# A minibinder at the surface of a phage tail assembly chaperone

The target, a tail assembly chaperone from Caudoviricetes (possibly a single domain): MTIPQPERETMTSTLIENINTEKQLALETLIEAKRLIVEKGWTKMSLIAPNGCMCALGGIVSATTGITTYEDLIREFGSSYGIFVRDNEYTDEAAIAAVDALRSVVATEHLDGDGDFRDIYRFNDTQPSEEPVLALFDRAIANLTKDA

The starting binder, 76 residues long: MSKHHHDPNRHYSKGERREAKELAYRLAEKNGQVDPIRIDDIIGEGTDAEARQLADIIVDFNEGDPDADELKKLLL

Folding the sequences together gives this model.
């Protein structure tokens, strides 16, 4: 909604395939999520803290919805993480694609066998600072762009 | 606020974790600083250090609340 789709003009017929569409959604989402975390600050334990700081998943929520405050998050979603879960009323394919891209580069000791967004907040909440979290975003972005 | 007693090696029983989760849920409903799903995963299933870290944060956000006082005594 807040981000226009102007660059589609150069790659519509030659660059976009079903598989590449998922990668493009993830890439755009991760870039914006990282930017928001850097701008607003990083937090543990919640998507968006009352002071405006965001965890890794919170940055993704903000990138895909435009929501940047705790109050607006609660008003729109309550405490639901449904944006990251398929087949519900909140499902967002860009958010899921971004989570999958982060999971593809997170160290295997942080992955659960049933793995989903929980792997990402477990990683986020165990880090001593924001730097490893931002590095995770950088690794995922690099991984997605190696196909370009 | 001052911590009561800090023991970085303290191990928490299943009963202590269950009681801590109940206190954390009540506090999170009042404050919203900690998402309930993380209470389950971290206080319930995390390491003792992780559970203590989350409890410390929750107590700091809820100073003056009797539930926070109990959580502090239980895990901190």
């Amino acid at each position: 909604m807040t981000i226009p789709q102007p660059e589609r003009e150069t790659m519509t017929s030659t660059l976009i395939e079903n598989i590449n569409t998922e990668k493009q959604l993830a890439l755009e989402t991760l870039i914006e999520a990282k930017r928001l975390i850097v701008e607003k600050g990083w937090t543990k334990m919640s998507l968006i803290a009352p002071n405006g700081c965001m965890c890794a998943l919170g940055g993704i929520v903000s990138a895909t919805t435009g929501i940047t405050t705790y109050e607006d998050l609660i008003r729109e979603f309550g405490s639901s993480y449904g944006i990251f879960v398929r087949d519900n009323e909140y499902t967002d394919e860009a958010a899921i694609a971004a989570v999958d891209a982060l999971r593809s580069v997170v160290a295997t000791e942080h992955l659960d066998g049933d793995g989903d967004f929980r792997d990402i907040y477990r990683f986020n909440d165990t880090q001593p600072s924001e730097e490893p979290v931002l590095a995770l975003f950088d690794r995922a972005i690099a991984n997605l762009t190696k196909d370009a | 606020m001052s911590k009561h007693h800090h023991d970085p090696n303290r191990h928490y029983s299943k009963g202590e974790r269950r009681e801590a989760k109940e206190l954390a849920y009540r506090l999170a409903e009042k404050n919203g600083q900690v998402d309930p799903i993380r209470i389950d995963d971290i206080i319930g299933e995390g390491t003792d250090a992780e559970a203590r870290q989350l409890a410390d944060i929750i107590v700091d956000f809820n100073e003056g609340d009797p539930d926070a006082d109990e959580l502090k005594k239980l895990l901190l």

The target site combines loops, including K44, M45, S46, L47 and P50, with helices that present aromatic Y81, F117 and Y121 and charged R118, R122 and D125. The binder meets it with its second and third helices and the loop preceding helix 2.

All structures and binding effects here come from computation, not measurement. Each trial swaps binder residues in the template, the best design so far, which is replaced only when a variant improves on it.

## Trial 1: Q33M and R38W

Loop residue Q33 makes a backbone hydrogen bond to target S46. R38, in helix 2, touches target M45, S46 and Y121, hydrogen-bonds to Y81 and the M45 backbone, and forms a salt bridge with D125.

The predicted effect is negative, and the variant cannot be placed reliably. Losing arginine's polar network is a plausible cause, though the swaps are not separated.

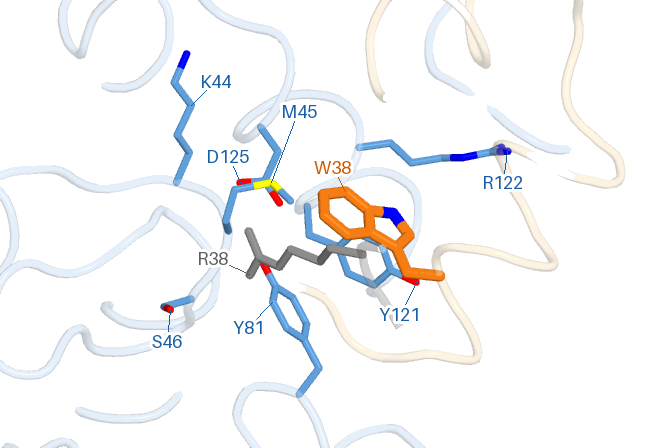
R38W with target M45, Y81, Y121 and D125, showing the old side chain in gray, the new in orange and target residues in blue. Each close-up shows one of several predicted models, with close polar atoms joined by dashes; only those that persist from model to model count as bonds in the text.

## Trial 2: D35S and E45L

Loop residue D35 pairs backbone to backbone with target M45, hydrogen-bonds to Y81 and the L47 backbone, and rests against S46 and Y81. Binder E45, in helix 2, has no lasting contact.

Computed binding goes down, with no dependable pose. Serine may be too short to reproduce aspartate's hydrogen bonds.

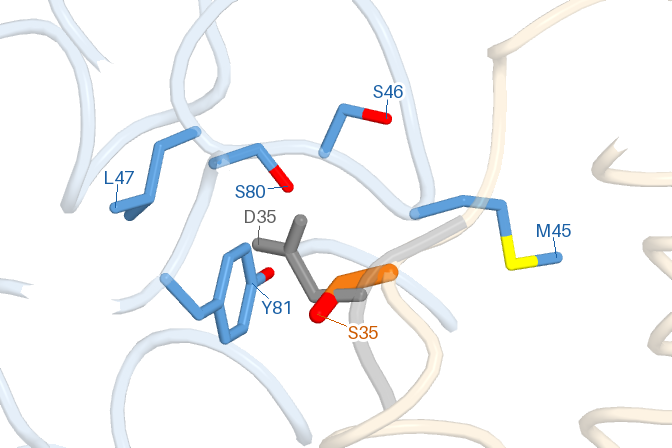
D35S with target M45, S46, L47 and Y81.

## Trial 3: Q33S and I37E

Q33 has its backbone bond to target S46, while I37, in helix 2, lies against target Y81, F117 and Y121.

Predicted affinity falls. The bound arrangement is uncertain, but a carboxylate probably pays to shed water among these aromatic rings.

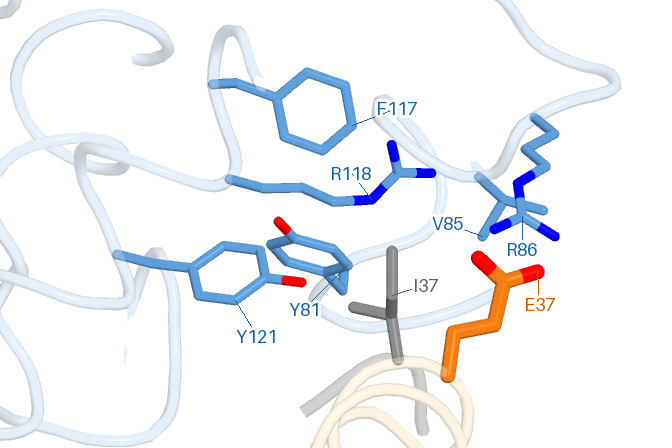
I37E with target Y81, F117, R118 and Y121.

## Trial 4: Q33N and I37Q

The same binder positions, facing target S46 and the aromatic cluster, now receive neutral amides.

This variant is expected to be a weaker binder, and its placement is unresolved. If position 37 is responsible, polarity may be unwelcome there even without charge.

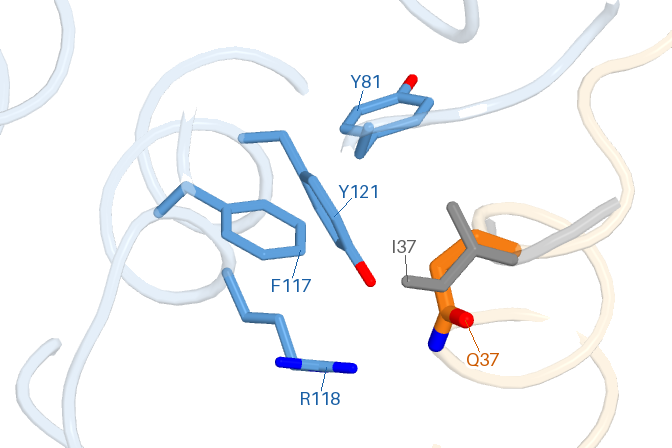
I37Q, laid onto the template's pose, with target Y81, F117 and Y121.

## Trial 5: I42Y

I42, in helix 2, touches only target D125.

Predicted affinity rises sharply, and I42Y enters the template. The tyrosine lies against target M45, Y121, R122 and D125 and hydrogen-bonds to D125. Its ring appears to fill space that isoleucine leaves open while adding a polar link, which seemingly outweighs the loss of binder R38's bond to the target M45 backbone.

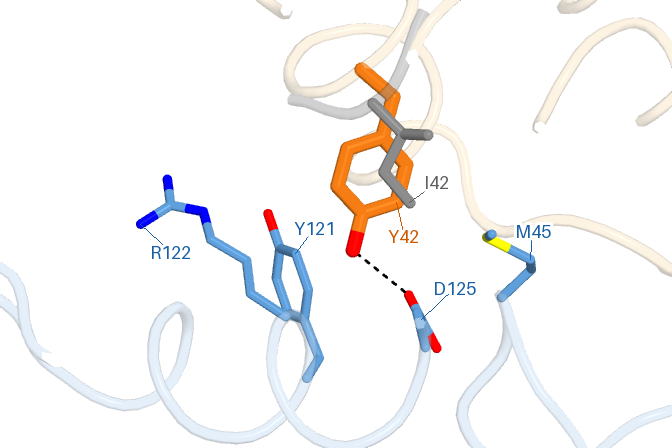
I42Y with target M45, Y121, R122 and D125.

## Trial 6: A28L and D35A

A28, in helix 1, has no regular target partner, whereas D35 bonds to target M45, L47 and Y81.

Computed binding drops steeply, and no trustworthy pose emerges. Alanine's side chain cannot accept hydrogen bonds, making D35A the likelier cause, although the larger L28 could disturb the binder's fold.

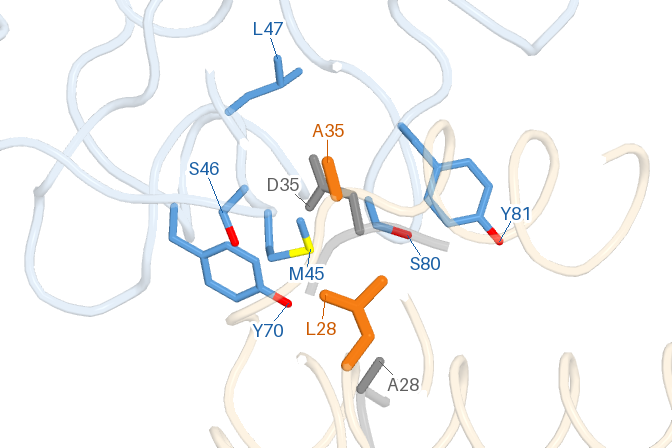
D35A and A28L with target M45, L47, Y70 and Y81.

## Trial 7: Q33N and Q53N

In this template Q33 only grazes the target loop between K44 and P50. Q53, in helix 3, makes no persistent contact.

The predicted effect is positive, and both swaps carry forward. N33 makes a backbone hydrogen bond to target S46 and rests on P50, while N53 brushes target M45. The shorter amide at 33 may seat the loop better, but neither swap can take sole credit.

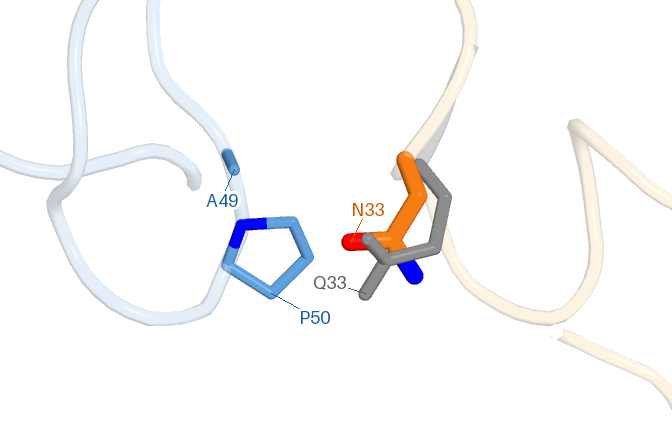
Q33N with target A49 and P50.

## Trial 8: V34W and N53I

Loop residue V34 sits against target M45, which binder N53 touches lightly.

The variant is expected to be a much weaker binder. W34 instead meets target Y70, through packing and a backbone hydrogen bond, and I53 has no stable partner. Bonds from binder N33 and D35 to target S46, M45 and L47 disappear, suggesting that the bulky indole pries the two loops apart.

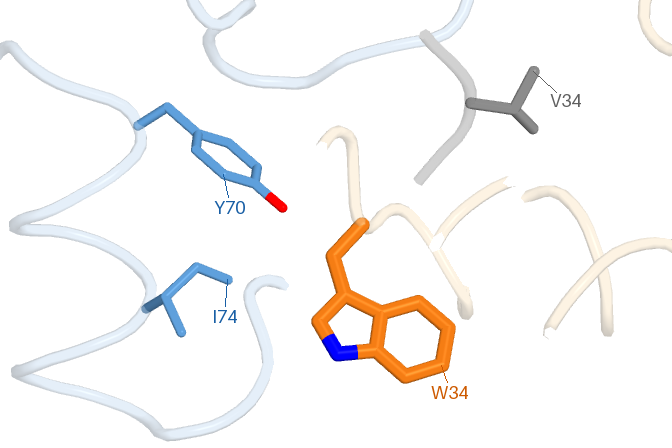
V34W with target Y70 and I74, the old binder laid onto the new pose.

## Trial 9: D35M and D41Q

D35 holds the target loop and Y81. D41, in helix 2, touches and hydrogen-bonds to target Y121 and forms a salt bridge with R122.

Predicted affinity falls greatly, leaving no reliable picture of the complex. Each swap removes a carboxylate with polar partners, so either or both could be responsible.

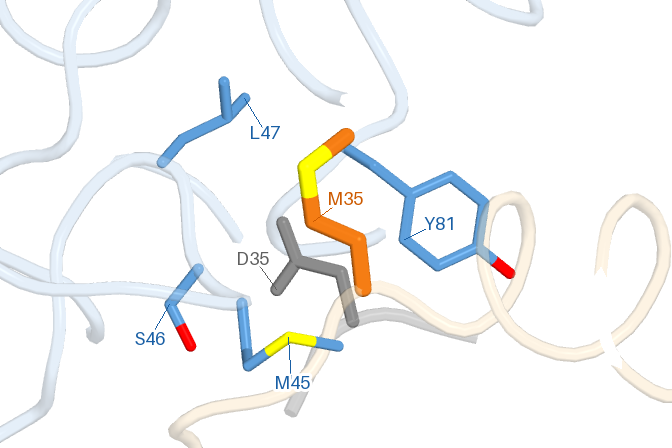
D35M with target M45, S46, L47 and Y81.

## Trial 10: N33E

N33 rests on target P50 and makes a backbone bond to S46.

The predicted effect is strongly negative. E33 still touches target P50, but the hydrogen bond is gone. A longer, charged side chain may sit poorly beside this loop, though the contacts alone do not explain so large a loss.

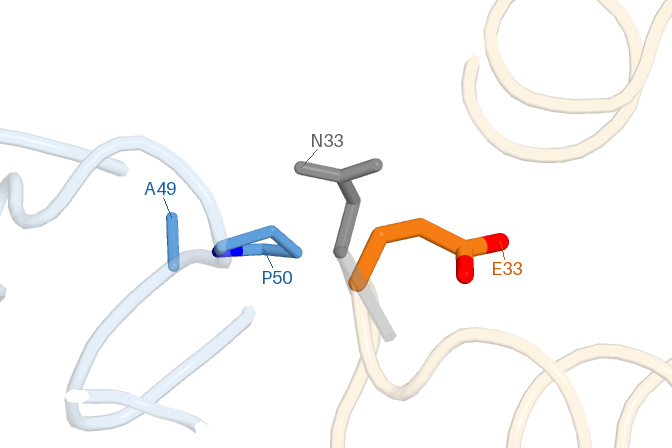
N33E with target A49 and P50.

## Trial 11: R38I

R38 lies along target M45, S46 and Y121, hydrogen-bonding to Y81 and pairing with D125.

Computed binding goes down sharply. I38 touches target Y81 and Y121 but makes neither polar link. The binder shifts: its D41 and E50 gain salt bridges to target R118 and R122, while its N33 and V34 lose hold of the target loop. This single swap suggests that arginine's reach and charged tip help set the whole pose.

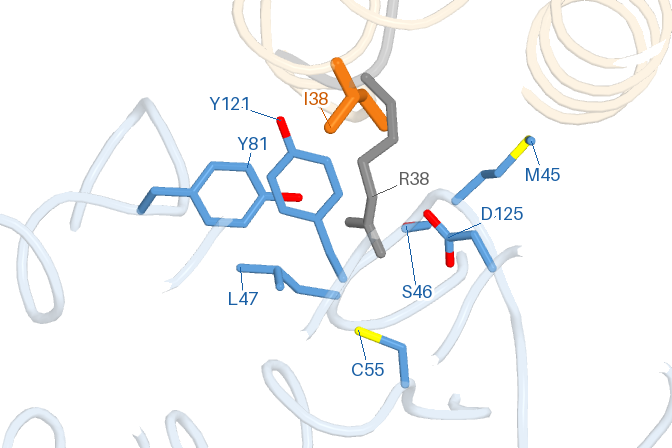
R38I with target M45, Y81, Y121 and D125.

## Trial 12: I37D and I57T

I37 occupies the target's aromatic cluster, and I57, in helix 3, leans on target M45.

Predicted affinity falls. D37 keeps contact with target Y81 and F117, adding a salt bridge to R118 and a backbone hydrogen bond to Y121. T57 still touches target M45, but binder N33, V34 and D35 each lose a link to the target loop. The new polar contacts apparently cannot repay those losses and the smaller nonpolar surface.

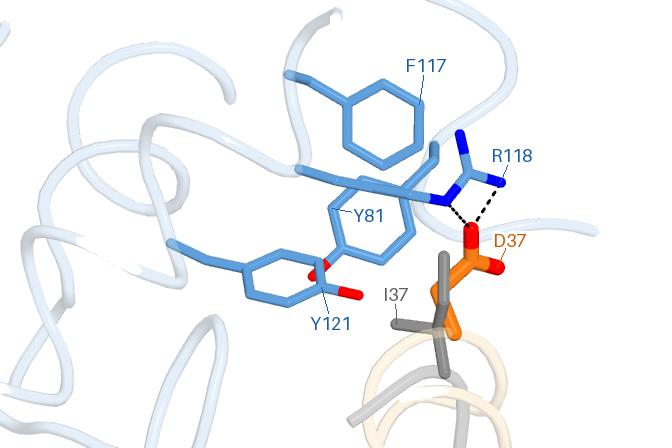
I37D with target Y81, F117, R118 and Y121.

## Trial 13: P36R and I37E

At the start of helix 2, P36 touches target S79 and I37 meets the target's three aromatic rings.

A much weaker binder is expected. R36 finds no steady partner, E37 retains only target Y81 and F117, and the pose moves, costing binder V34 and D35 their links to target M45. Charge at 37 may again be unfavorable, and proline may be needed to shape the start of the helix.

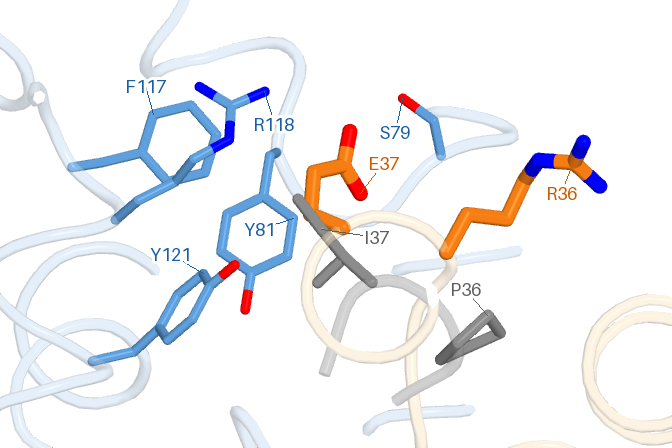
I37E and P36R with target S79, Y81, F117 and Y121.

## Trial 14: L54A and F61L

Both positions lie in helix 3. L54 contacts target M45, while F61 has no consistent contact.

Computed binding goes up, and both swaps join the template. A54 only skims target M45, but L61 now reaches it. Binder Y42 and N53 gain bonds to the backbones of target Y121 and D125, and binder I57 meets target K44. In exchange, binder N33 loses target S46 and P50, and binder I37 loses target Y121. Together, the smaller side chains may let helix 3 settle closer.

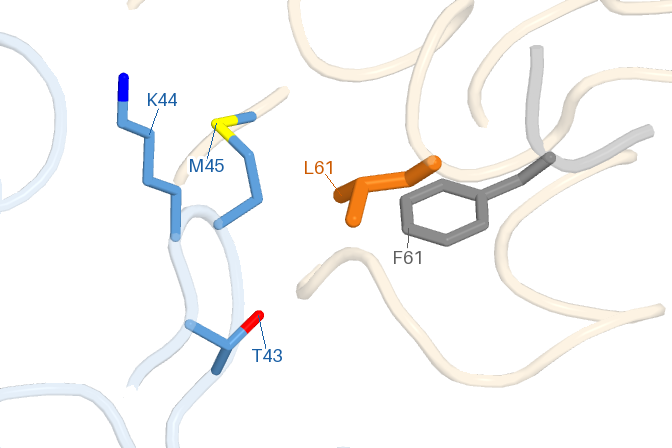
F61L with target T43, K44 and M45.

## Trial 15: L61I

L61, which rests against target M45, gives way to its isomer.

Predicted affinity is essentially unchanged, so the template keeps leucine. I61 makes no lasting target contact, which suggests that this particular touch contributes little.

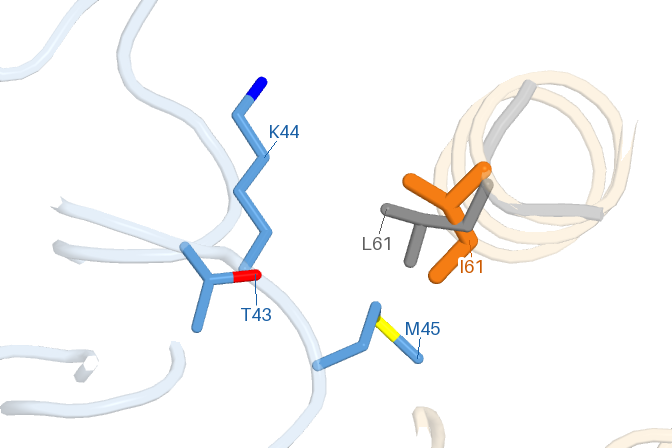
L61I with target T43, K44 and M45.

## Trial 16: D35L and R38V

D35 bonds to the target loop, R38 pairs with target D125, and both hydrogen-bond to target Y81.

The predicted effect is large and negative. No pose can be assigned with confidence, but the likely reason is that hydrocarbon side chains cannot replace these polar links.

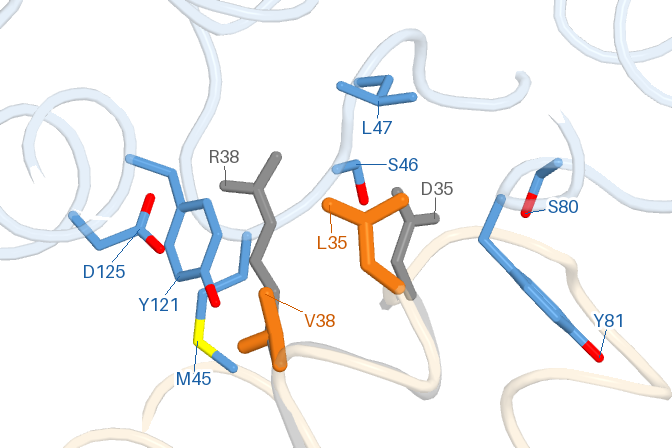
R38V and D35L with target M45, L47, Y81 and D125.

## Trial 17: G32M and D35H

Loop residue G32 makes glancing contact with target A49, P50 and Y70. D35 bonds to target M45, L47 and Y81.

Computed binding declines. M32 lies against target Y70. H35 preserves the backbone pairing with target M45 and touches L47, S79 and Y81, but the hydrogen bonds to L47 and Y81 vanish, and binder P36 leaves target S79. Added packing seems a poor substitute for the carboxylate's bonds.

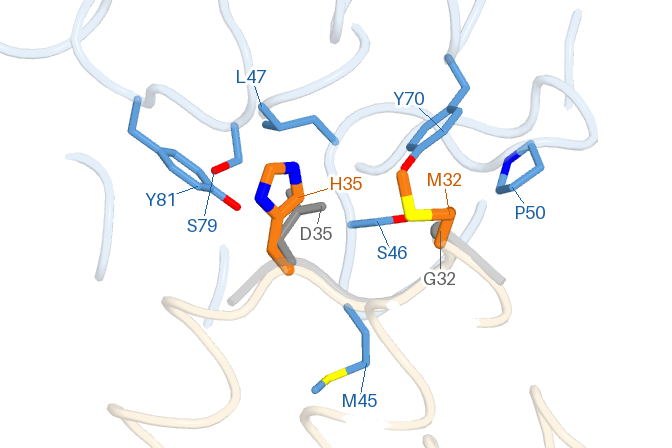
D35H and G32M with target M45, L47, Y70 and Y81.

## Trial 18: N31V and R38Y

N31, in helix 1, brushes target P50, while R38 links target Y81 and D125.

The variant is expected to be a weaker binder. V31 stays peripheral. Y38 touches target M45, Y81 and Y121 and still hydrogen-bonds to Y81, but forms no salt bridge. That missing charge pair is a likely cause, along with packing lost at binder D35, P36 and L61.

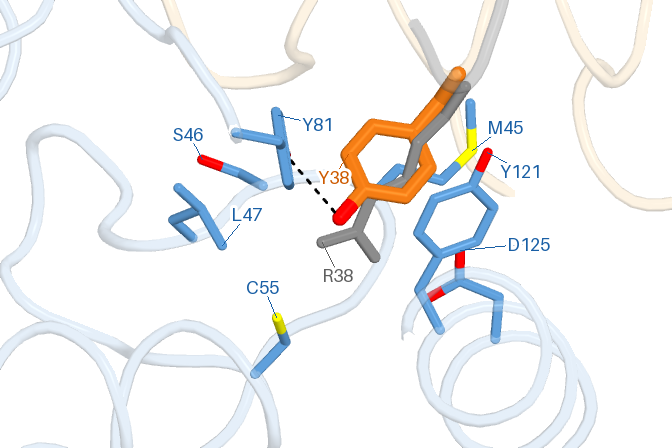
R38Y with target M45, Y81, Y121 and D125.

## Trial 19: V34L and I57N

V34 and I57 both contact target M45, and I57 also meets target K44.

Computed binding holds about level, and the template stands. Both new residues keep those contacts. N57 adds hydrogen bonds to target K44 and the D125 backbone, and binder N33 regains its bond to target S46. These gains may merely offset the cost of taking an amide out of water.

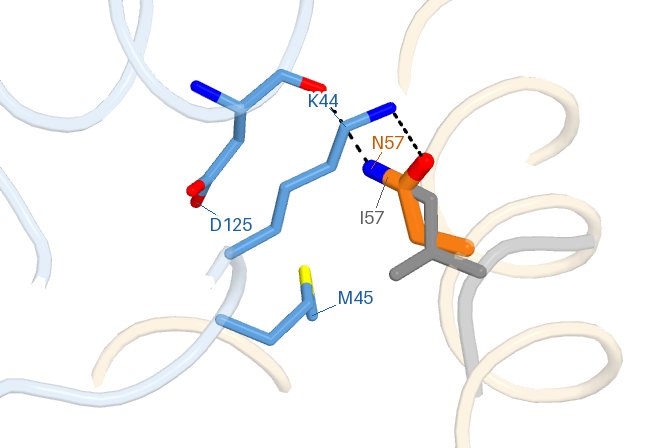
I57N with target K44, M45 and D125.

## The best design

The best design is the template from trial 14, carrying Q33N, I42Y, Q53N, L54A and F61L. It is expected to be a much stronger binder than the start, and its interface is predicted with confidence.

Its sequence: MSKHHHDPNRHYSKGERREAKELAYRLAEKNGNVDPIRIDDYIGEGTDAEARNAADIIVDLNEGDPDADELKKLLL

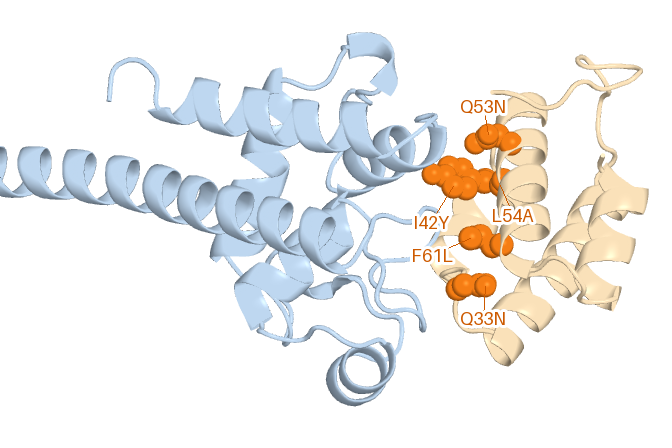
The final complex, with the target pale blue, the binder pale orange and side chains that differ from the start as orange spheres.

## What this target wants from a binder

The predictions favor a polar core of two binder residues: aspartate at 35, bonding to the target's M45–L47 loop and Y81, and arginine at 38, linking target Y81 and D125. Tyrosine at 42, spanning target M45, Y121, R122 and D125, gives the clearest predicted gain from a single swap. Nonpolar isoleucine is favored at 37, against target Y81 and F117. Binder P36 and D41 also seem worth keeping, though like D35 and I37 they are only swapped alongside other residues.

Around target M45, the predictions favor medium-sized aliphatic side chains at binder positions 34, 57 and 61, with some latitude: L61I is tolerated, as is V34L with I57N. Alanine at 54 with leucine at 61 is favored as a pair, as are asparagines at 33 and 53.

The computed results argue against replacing binder D35 or R38, and against a polar or acidic residue at 37, glutamate at 33 and probably tryptophan at 34. New salt bridges bring no predicted net benefit in variants that loosen the hold on the target's M45 loop.